Scientist: How does a small binder cover exposed hydrophobic side chains while also satisfying the charges and backbone groups among them? That is the problem on this HTH iclR-type domain-containing protein from Bilophila.

The target is: MAELFSSTPYAALTARERIWAAIREMKTVTVREVADRCDAKADAVRGYFTGLVAAGVLDVIHRGTGGKHSVYTLKRDLGVHAPRVRRDGTFLPDSVRSRLWNAMPIFGVFTARDLAMSTTLAESPVSYAEALDYCRWLAQAGYLRDLGDEKFRFIPARHTGVKAPQIVRVTQVYDPNIDKVVTSGQPQGRDDE

The starting minibinder is: MKKRIRVVEITGEQIVSEEDLKIIEFRVEGAKNFKQLHKEMGEGFKDFELNKSVRFNPETGEYDVKVVLRLYYEEEEEEQ

Predicted complex (target, then binder):
Amino acid sequence: MAELFSSTPYAALTARERIWAAIREMKTVTVREVADRCDAKADAVRGYFTGLVAAGVLDVIHRGTGGKHSVYTLKRDLGVHAPRVRRDGTFLPDSVRSRLWNAMPIFGVFTARDLAMSTTLAESPVSYAEALDYCRWLAQAGYLRDLGDEKFRFIPARHTGVKAPQIVRVTQVYDPNIDKVVTSGQPQGRDDE
Amino acid sequence: MKKRIRVVEITGEQIVSEEDLKIIEFRVEGAKNFKQLHKEMGEGFKDFELNKSVRFNPETGEYDVKVVLRLYYEEEEEEQ
């Protein structure tokens, strides 16, 4: 059974998402423990912990001295979604498309206008046009049903994960001698010799 | 100068399986946390409410889920 290209059934978790899940599970951790559990670089874990401490999400209950590891405890459980945070503790908003995508299953049926209003932030506004454009692409891809009048229905069986689908451009090679697209414009490894 | 509260209400209702209900509950929790962390949703924004109600139908094994988001804005009234 040959597949020309297939989408990943579900997106793999990012390092940040794995780290956050480990913190929530273990509650009291060191950087090393989380790095080992998540197969993540200690520097990345330490950087994320620094931001979480500055944001008041983690608390340092024992500071490392003489090469000993600091011990952290989860002070505020913000839920299953890994917060995006700068090292100074400032929370960052998710991207516009991520906010739109994650709102769709909540409402099930929505207009592009209502979706934009439900997700907009002063620091990262969601325009009506941007919401509508994304909804139309997702409807073409089968994630939404277009109900007309810029209204859409989210199809729950098509929810592949928390990561928003991305709109990408591809280049294709079409061979008119056989009336076929020969490549879909994705890397083919050594085929490009 | 008088002030009033404008309410924008956004609703969704759907019938879903238990597995899909878990997805909706995950998203509702994320949306609550997101809105609590990001305090400004536009000029005059004061607060939000995000409520979910769930009703199970034992004959079909499906859930009727209704979600209501209310956004509260303070604005100045036109003088009469």

Colleague: The structures and outcomes here all come from computed predictions, not measurements. Initially, the binder's strands cover target Phe107 and Met117, while its helix meets target Ile106, Phe91, Pro93 and Leu121. Each trial edits the best design so far, the parent.

Scientist: What comes of glutamate 13 to methionine, phenylalanine 34 to leucine and leucine 69 to methionine?

Colleague: Predicted affinity falls sharply. In the parent, helical Phe34 rests against target Pro93, Arg99 and Leu121, and strand residue Leu69 against target Phe107 and Ser118. That fit may suffer, but the variant cannot be placed reliably.

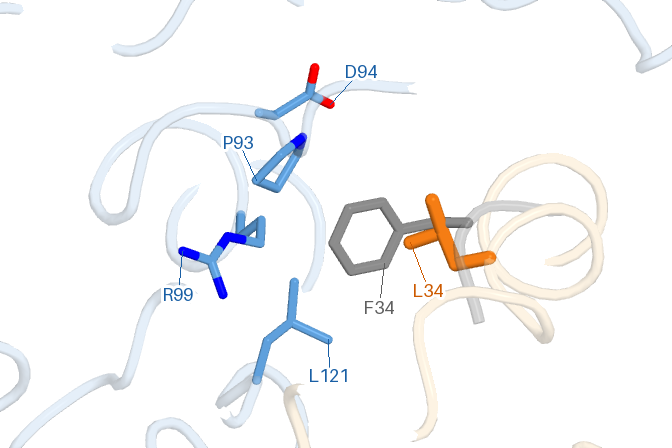
Phenylalanine 34 to leucine is overlaid on the parent's pose near target Pro93, Arg99 and Leu121, with the old side chain gray, the new orange and target residues blue. Dashes in these pictures mark polar contacts in a single prediction; the text counts only contacts that most of the models share.

Scientist: And phenylalanine 34 to arginine, leucine 37 to isoleucine and methionine 41 to glutamine, all in the helix?

Colleague: These are predicted to improve binding, making a new parent. Arg34 trades hydrophobic packing for a salt bridge with target Asp94, plausibly the gain, though no edit is isolated. Ile37 keeps the contact with target Phe91, and position 41 stays peripheral.

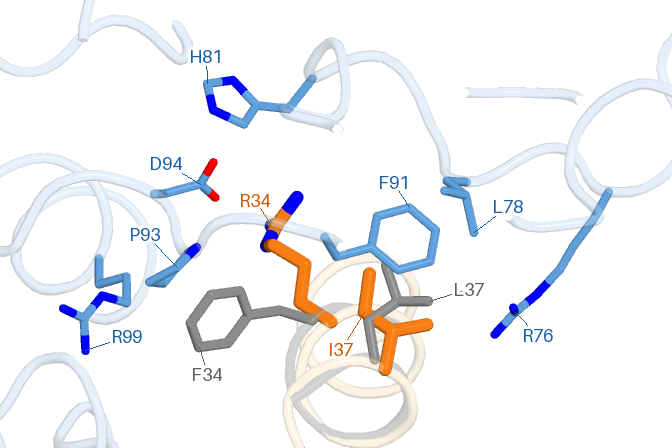
Phenylalanine 34 to arginine and leucine 37 to isoleucine appear with target Phe91 and Asp94.

Scientist: What about glycine 12 to valine, valine 28 to tryptophan, isoleucine 37 to tryptophan and glycine 42 to valine?

Colleague: They are predicted to be very damaging. The parent's Val28 and Ile37 already touch target Ile106 and Phe91, respectively, so tryptophans might crowd the interface. No dependable structure confirms this.

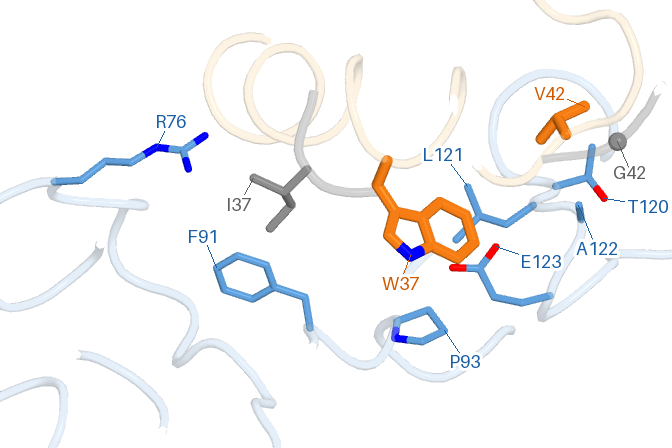
Isoleucine 37 to tryptophan and glycine 42 to valine are superimposed on the parent's pose beside target Phe91 and Ala122.

Scientist: Glycine 12 to lysine, phenylalanine 26 to tyrosine and glycine 42 to methionine?

Colleague: Predicted affinity is far lower. Helical Phe26 lies against target Val80, while both glycines only graze the target. Losing their backbone flexibility could matter, but the variant's placement is uncertain.

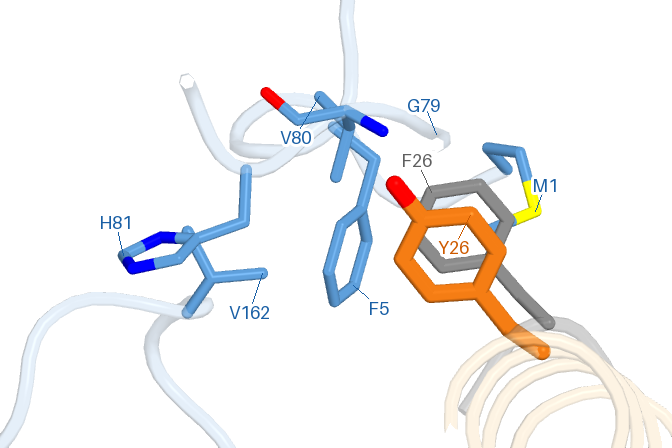
Phenylalanine 26 to tyrosine is drawn on the parent's pose near target Val80 and His81.

Scientist: How about glycine 12 to glutamine, phenylalanine 26 to glutamate, arginine 27 to serine and lysine 35 to tyrosine?

Colleague: The set is predicted to be tolerated, with no clear change, so the parent stays. Ser27 loses hydrogen bonds to target Asn102 and His159, but Glu26 pairs with target Arg24 and Gln12 meets target Phe107 and Val109. The binder shifts, and gains may offset losses.

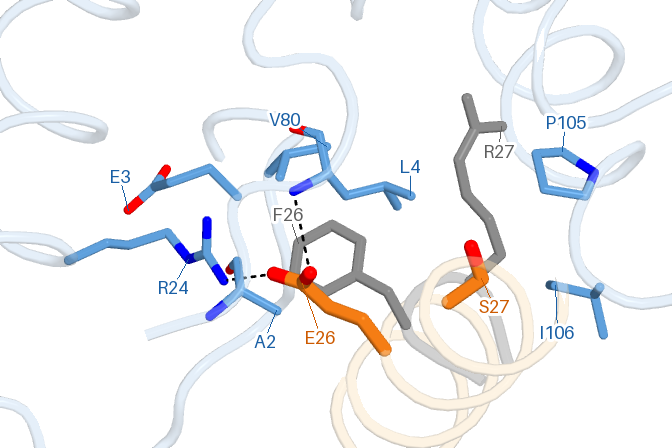
Arginine 27 to serine and phenylalanine 26 to glutamate appear with target Arg24, Val80 and Ile106.

Scientist: Glutamate 13 to proline, isoleucine 23 to lysine and glutamate 40 to aspartate?

Colleague: These are predicted to destabilize the complex greatly. No trustworthy pose emerges, but lysine may spoil Ile23's packing against target His159, and proline may distort the first strand. The parent's Glu40 makes little contact.

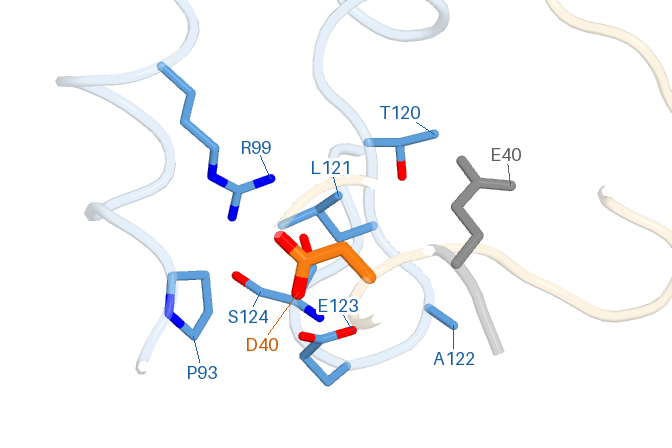
Glutamate 40 to aspartate is overlaid on the parent's pose near target Leu121 and Ala122.

Scientist: What follows from isoleucine 10 to methionine, glutamate 13 to aspartate and glutamine 41 to valine?

Colleague: Predicted affinity drops steeply. Of these, only strand residue Ile10 is well engaged, against target Phe107, Asp114, Met117 and Ser118. Its branched shape may matter, although the new contacts are unresolved.

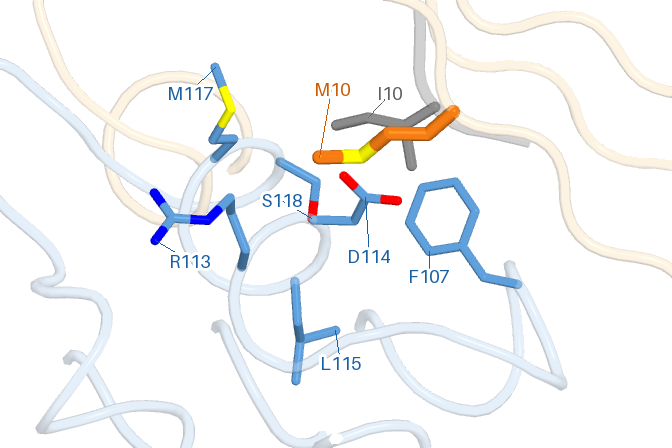
Isoleucine 10 to methionine is drawn on the parent's pose beside target Phe107 and Met117.

Scientist: Arginine 27 to valine, asparagine 33 to serine and leucine 71 to phenylalanine?

Colleague: They are predicted to impair binding severely. Valine cannot reproduce Arg27's hydrogen bonds, but neither can the tolerated serine, and Asn33 and Leu71 only brush the target. Valine's poor helix propensity might contribute; without a credible pose, the contacts offer no explanation.

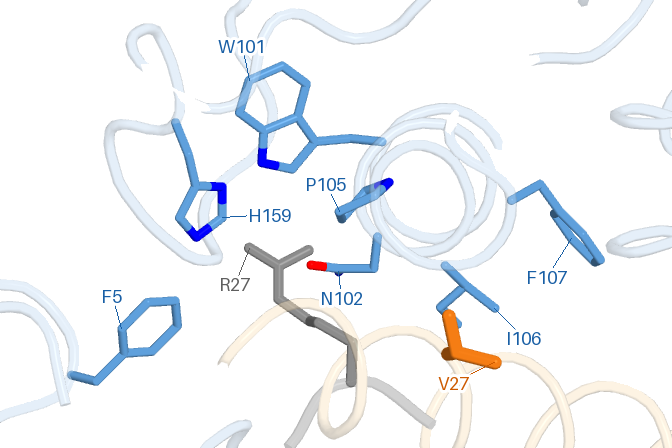
Arginine 27 to valine is superimposed on the parent's pose near target Asn102, Ile106 and His159.

Scientist: And glycine 12 to serine, phenylalanine 26 to glutamate and isoleucine 37 to glycine?

Colleague: Predicted affinity is much lower. Ser12 gains a hydrogen bond to target Phe107's backbone, but Glu26 and Gly37 hardly reach target Val80 and Phe91. Since Glu26 is tolerated elsewhere, I suspect glycine, which removes packing and can loosen a helix.

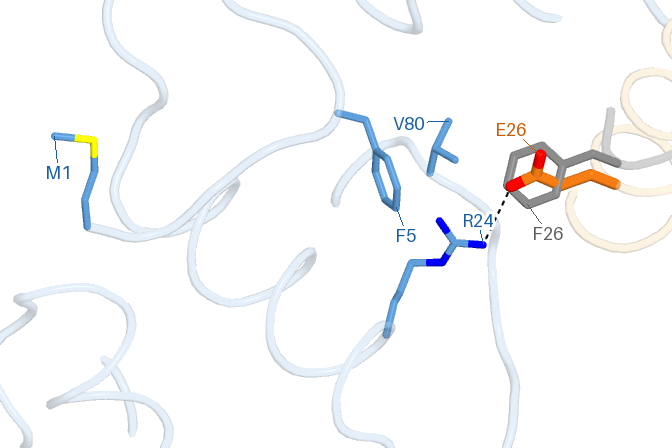
Phenylalanine 26 to glutamate appears with target Arg24 and Val80.

Scientist: Glutamine 14 to arginine, phenylalanine 26 to glutamate and histidine 38 to phenylalanine?

Colleague: This trial is predicted to be highly damaging. Yet Arg14, on the first strand, retains the hydrogen bond to target Pro105's backbone, Glu26 meets target Val80, and Phe38 loses only target Leu92. These contacts leave so large a drop unexplained.

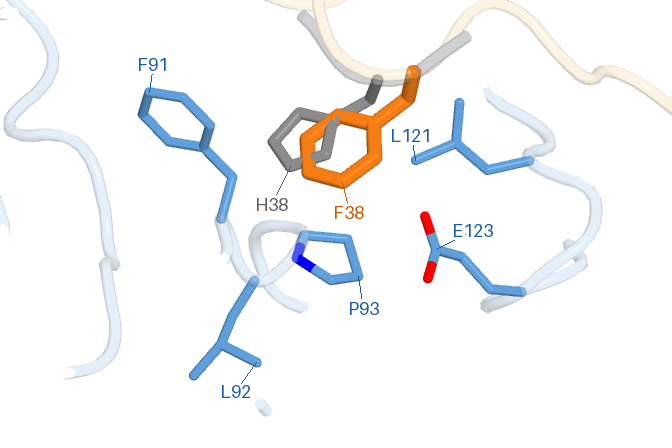
Histidine 38 to phenylalanine appears with target Phe91, Pro93 and Leu121.

Scientist: What about threonine 11 to isoleucine, alanine 31 to methionine and histidine 38 to phenylalanine?

Colleague: Predicted affinity rises, and this becomes the parent. Where alanine scarcely reaches, Met31 extends from the helix to target Ala103, Ile106 and Phe107, probably burying more hydrophobic surface. Phe38 keeps histidine's nonpolar partners, target Phe91, Leu92, Pro93 and Leu121, while Ile11 stays marginal. The contributions cannot be separated.

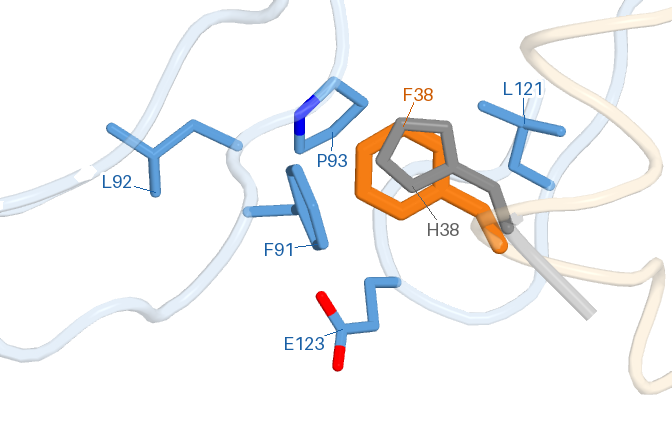
Histidine 38 to phenylalanine is shown among target Phe91, Leu92, Pro93 and Leu121.

Scientist: Glycine 30 to serine, lysine 35 to methionine and valine 67 to tyrosine?

Colleague: Together they are predicted to destabilize the complex badly. Met35 loses lysine's hydrogen bond to target Ser118's backbone, and Ser30 adds little contact. Tyr67, on the third strand, still meets target Ile106, but its bulk may disturb nearby packing: Met31 loses target Ala103.

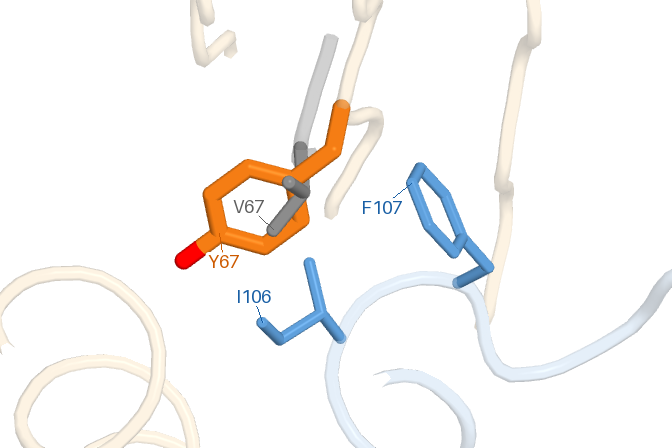
Valine 67 to tyrosine appears with target Ile106 and Phe107.

Scientist: How do phenylalanine 26 to glutamate, arginine 27 to leucine, glutamate 43 to serine and glycine 44 to serine fare?

Colleague: They are predicted to be advantageous and are carried forward. Leu27 gives up arginine's hydrogen bonds but still covers target Asn102, Pro105 and Ile106, suggesting that helix-friendly nonpolar packing suffices. Glu26 keeps target Val80, and the loop serines merely skim the surface. Gln41 also gains packing and a backbone hydrogen bond at target Phe91, which may help.

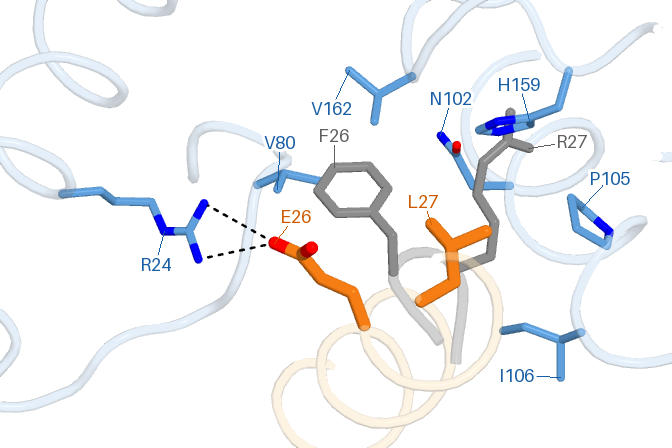
Arginine 27 to leucine and phenylalanine 26 to glutamate appear with target Val80, Asn102, Pro105 and Ile106.

Scientist: Glycine 12 to serine, glutamine 36 to glutamate and phenylalanine 38 to leucine?

Colleague: Predicted affinity falls. Leu38 keeps target Phe91 but loses target Leu92, Pro93 and Leu121. Ser12's new hydrogen bonds to the target backbone apparently cannot compensate, and Glu36 hardly engages target Arg76.

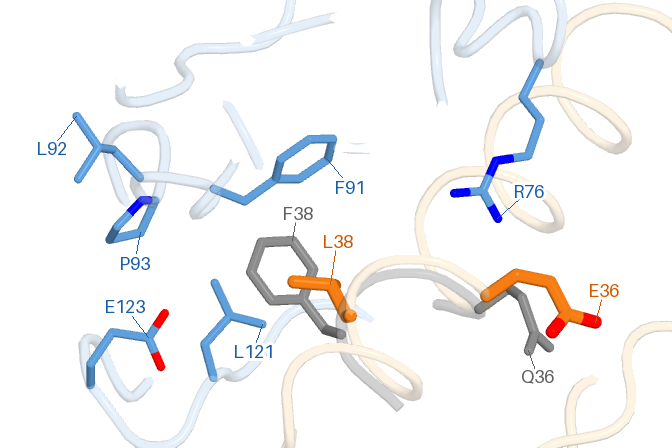
Phenylalanine 38 to leucine and glutamine 36 to glutamate appear with target Arg76, Phe91 and Leu121.

Scientist: And valine 28 to leucine, methionine 31 to isoleucine and phenylalanine 38 to aspartate?

Colleague: These are predicted to impair binding. The binder sits differently: Leu28 largely loses target Ile106, and Ile31 exchanges methionine's hydrophobic partners for target Asn102. Asp38 forfeits the ring's packing and approaches target Asp94, where like charges probably repel.

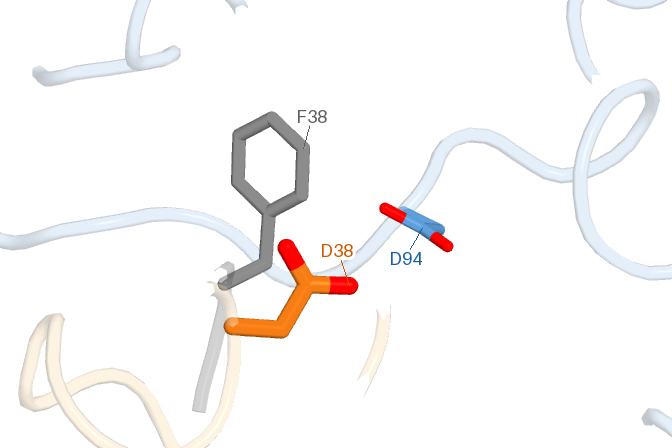
Phenylalanine 38 to aspartate appears near target Asp94, with the parent overlaid on the new pose.

Scientist: Which design is best overall?

Colleague: The one from the trial introducing Leu27, with predicted binding far better than at the start: MKKRIRVVEIIGEQIVSEEDLKIIEELVEGMKNRKQIFKEQGSSFKDFELNKSVRFNPETGEYDVKVVLRLYYEEEEEEQ

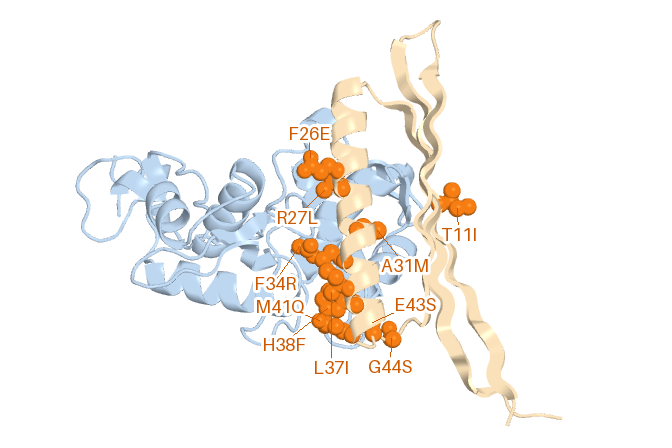
The whole final complex shows the target pale blue, the binder pale orange and side chains differing from the start as orange spheres.

Scientist: So what does this target want?

Colleague: The predictions favor hydrophobic coverage bordered by polar contacts. On the binder's helix, Leu27, Val28 and the long Met31 cover the patch around target Ile106, while Ile37 and an aromatic ring at 38 cover the region around target Phe91. Aliphatic strand residues Val8, Ile10, Val67 and Leu69 extend that coverage across target Ile106, Phe107 and Met117. A positive side chain at binder position 34 complements target Asp94, and Gln14, Lys35 and Gln41 hydrogen-bond to the target backbone.

Because the edits come in groups, the warnings are tentative. The predictions disfavor very bulky residues at binder positions 28, 37 and 67, glycine at 37, losing the hydrogen bond at 35, and a smaller or acidic side chain at 38.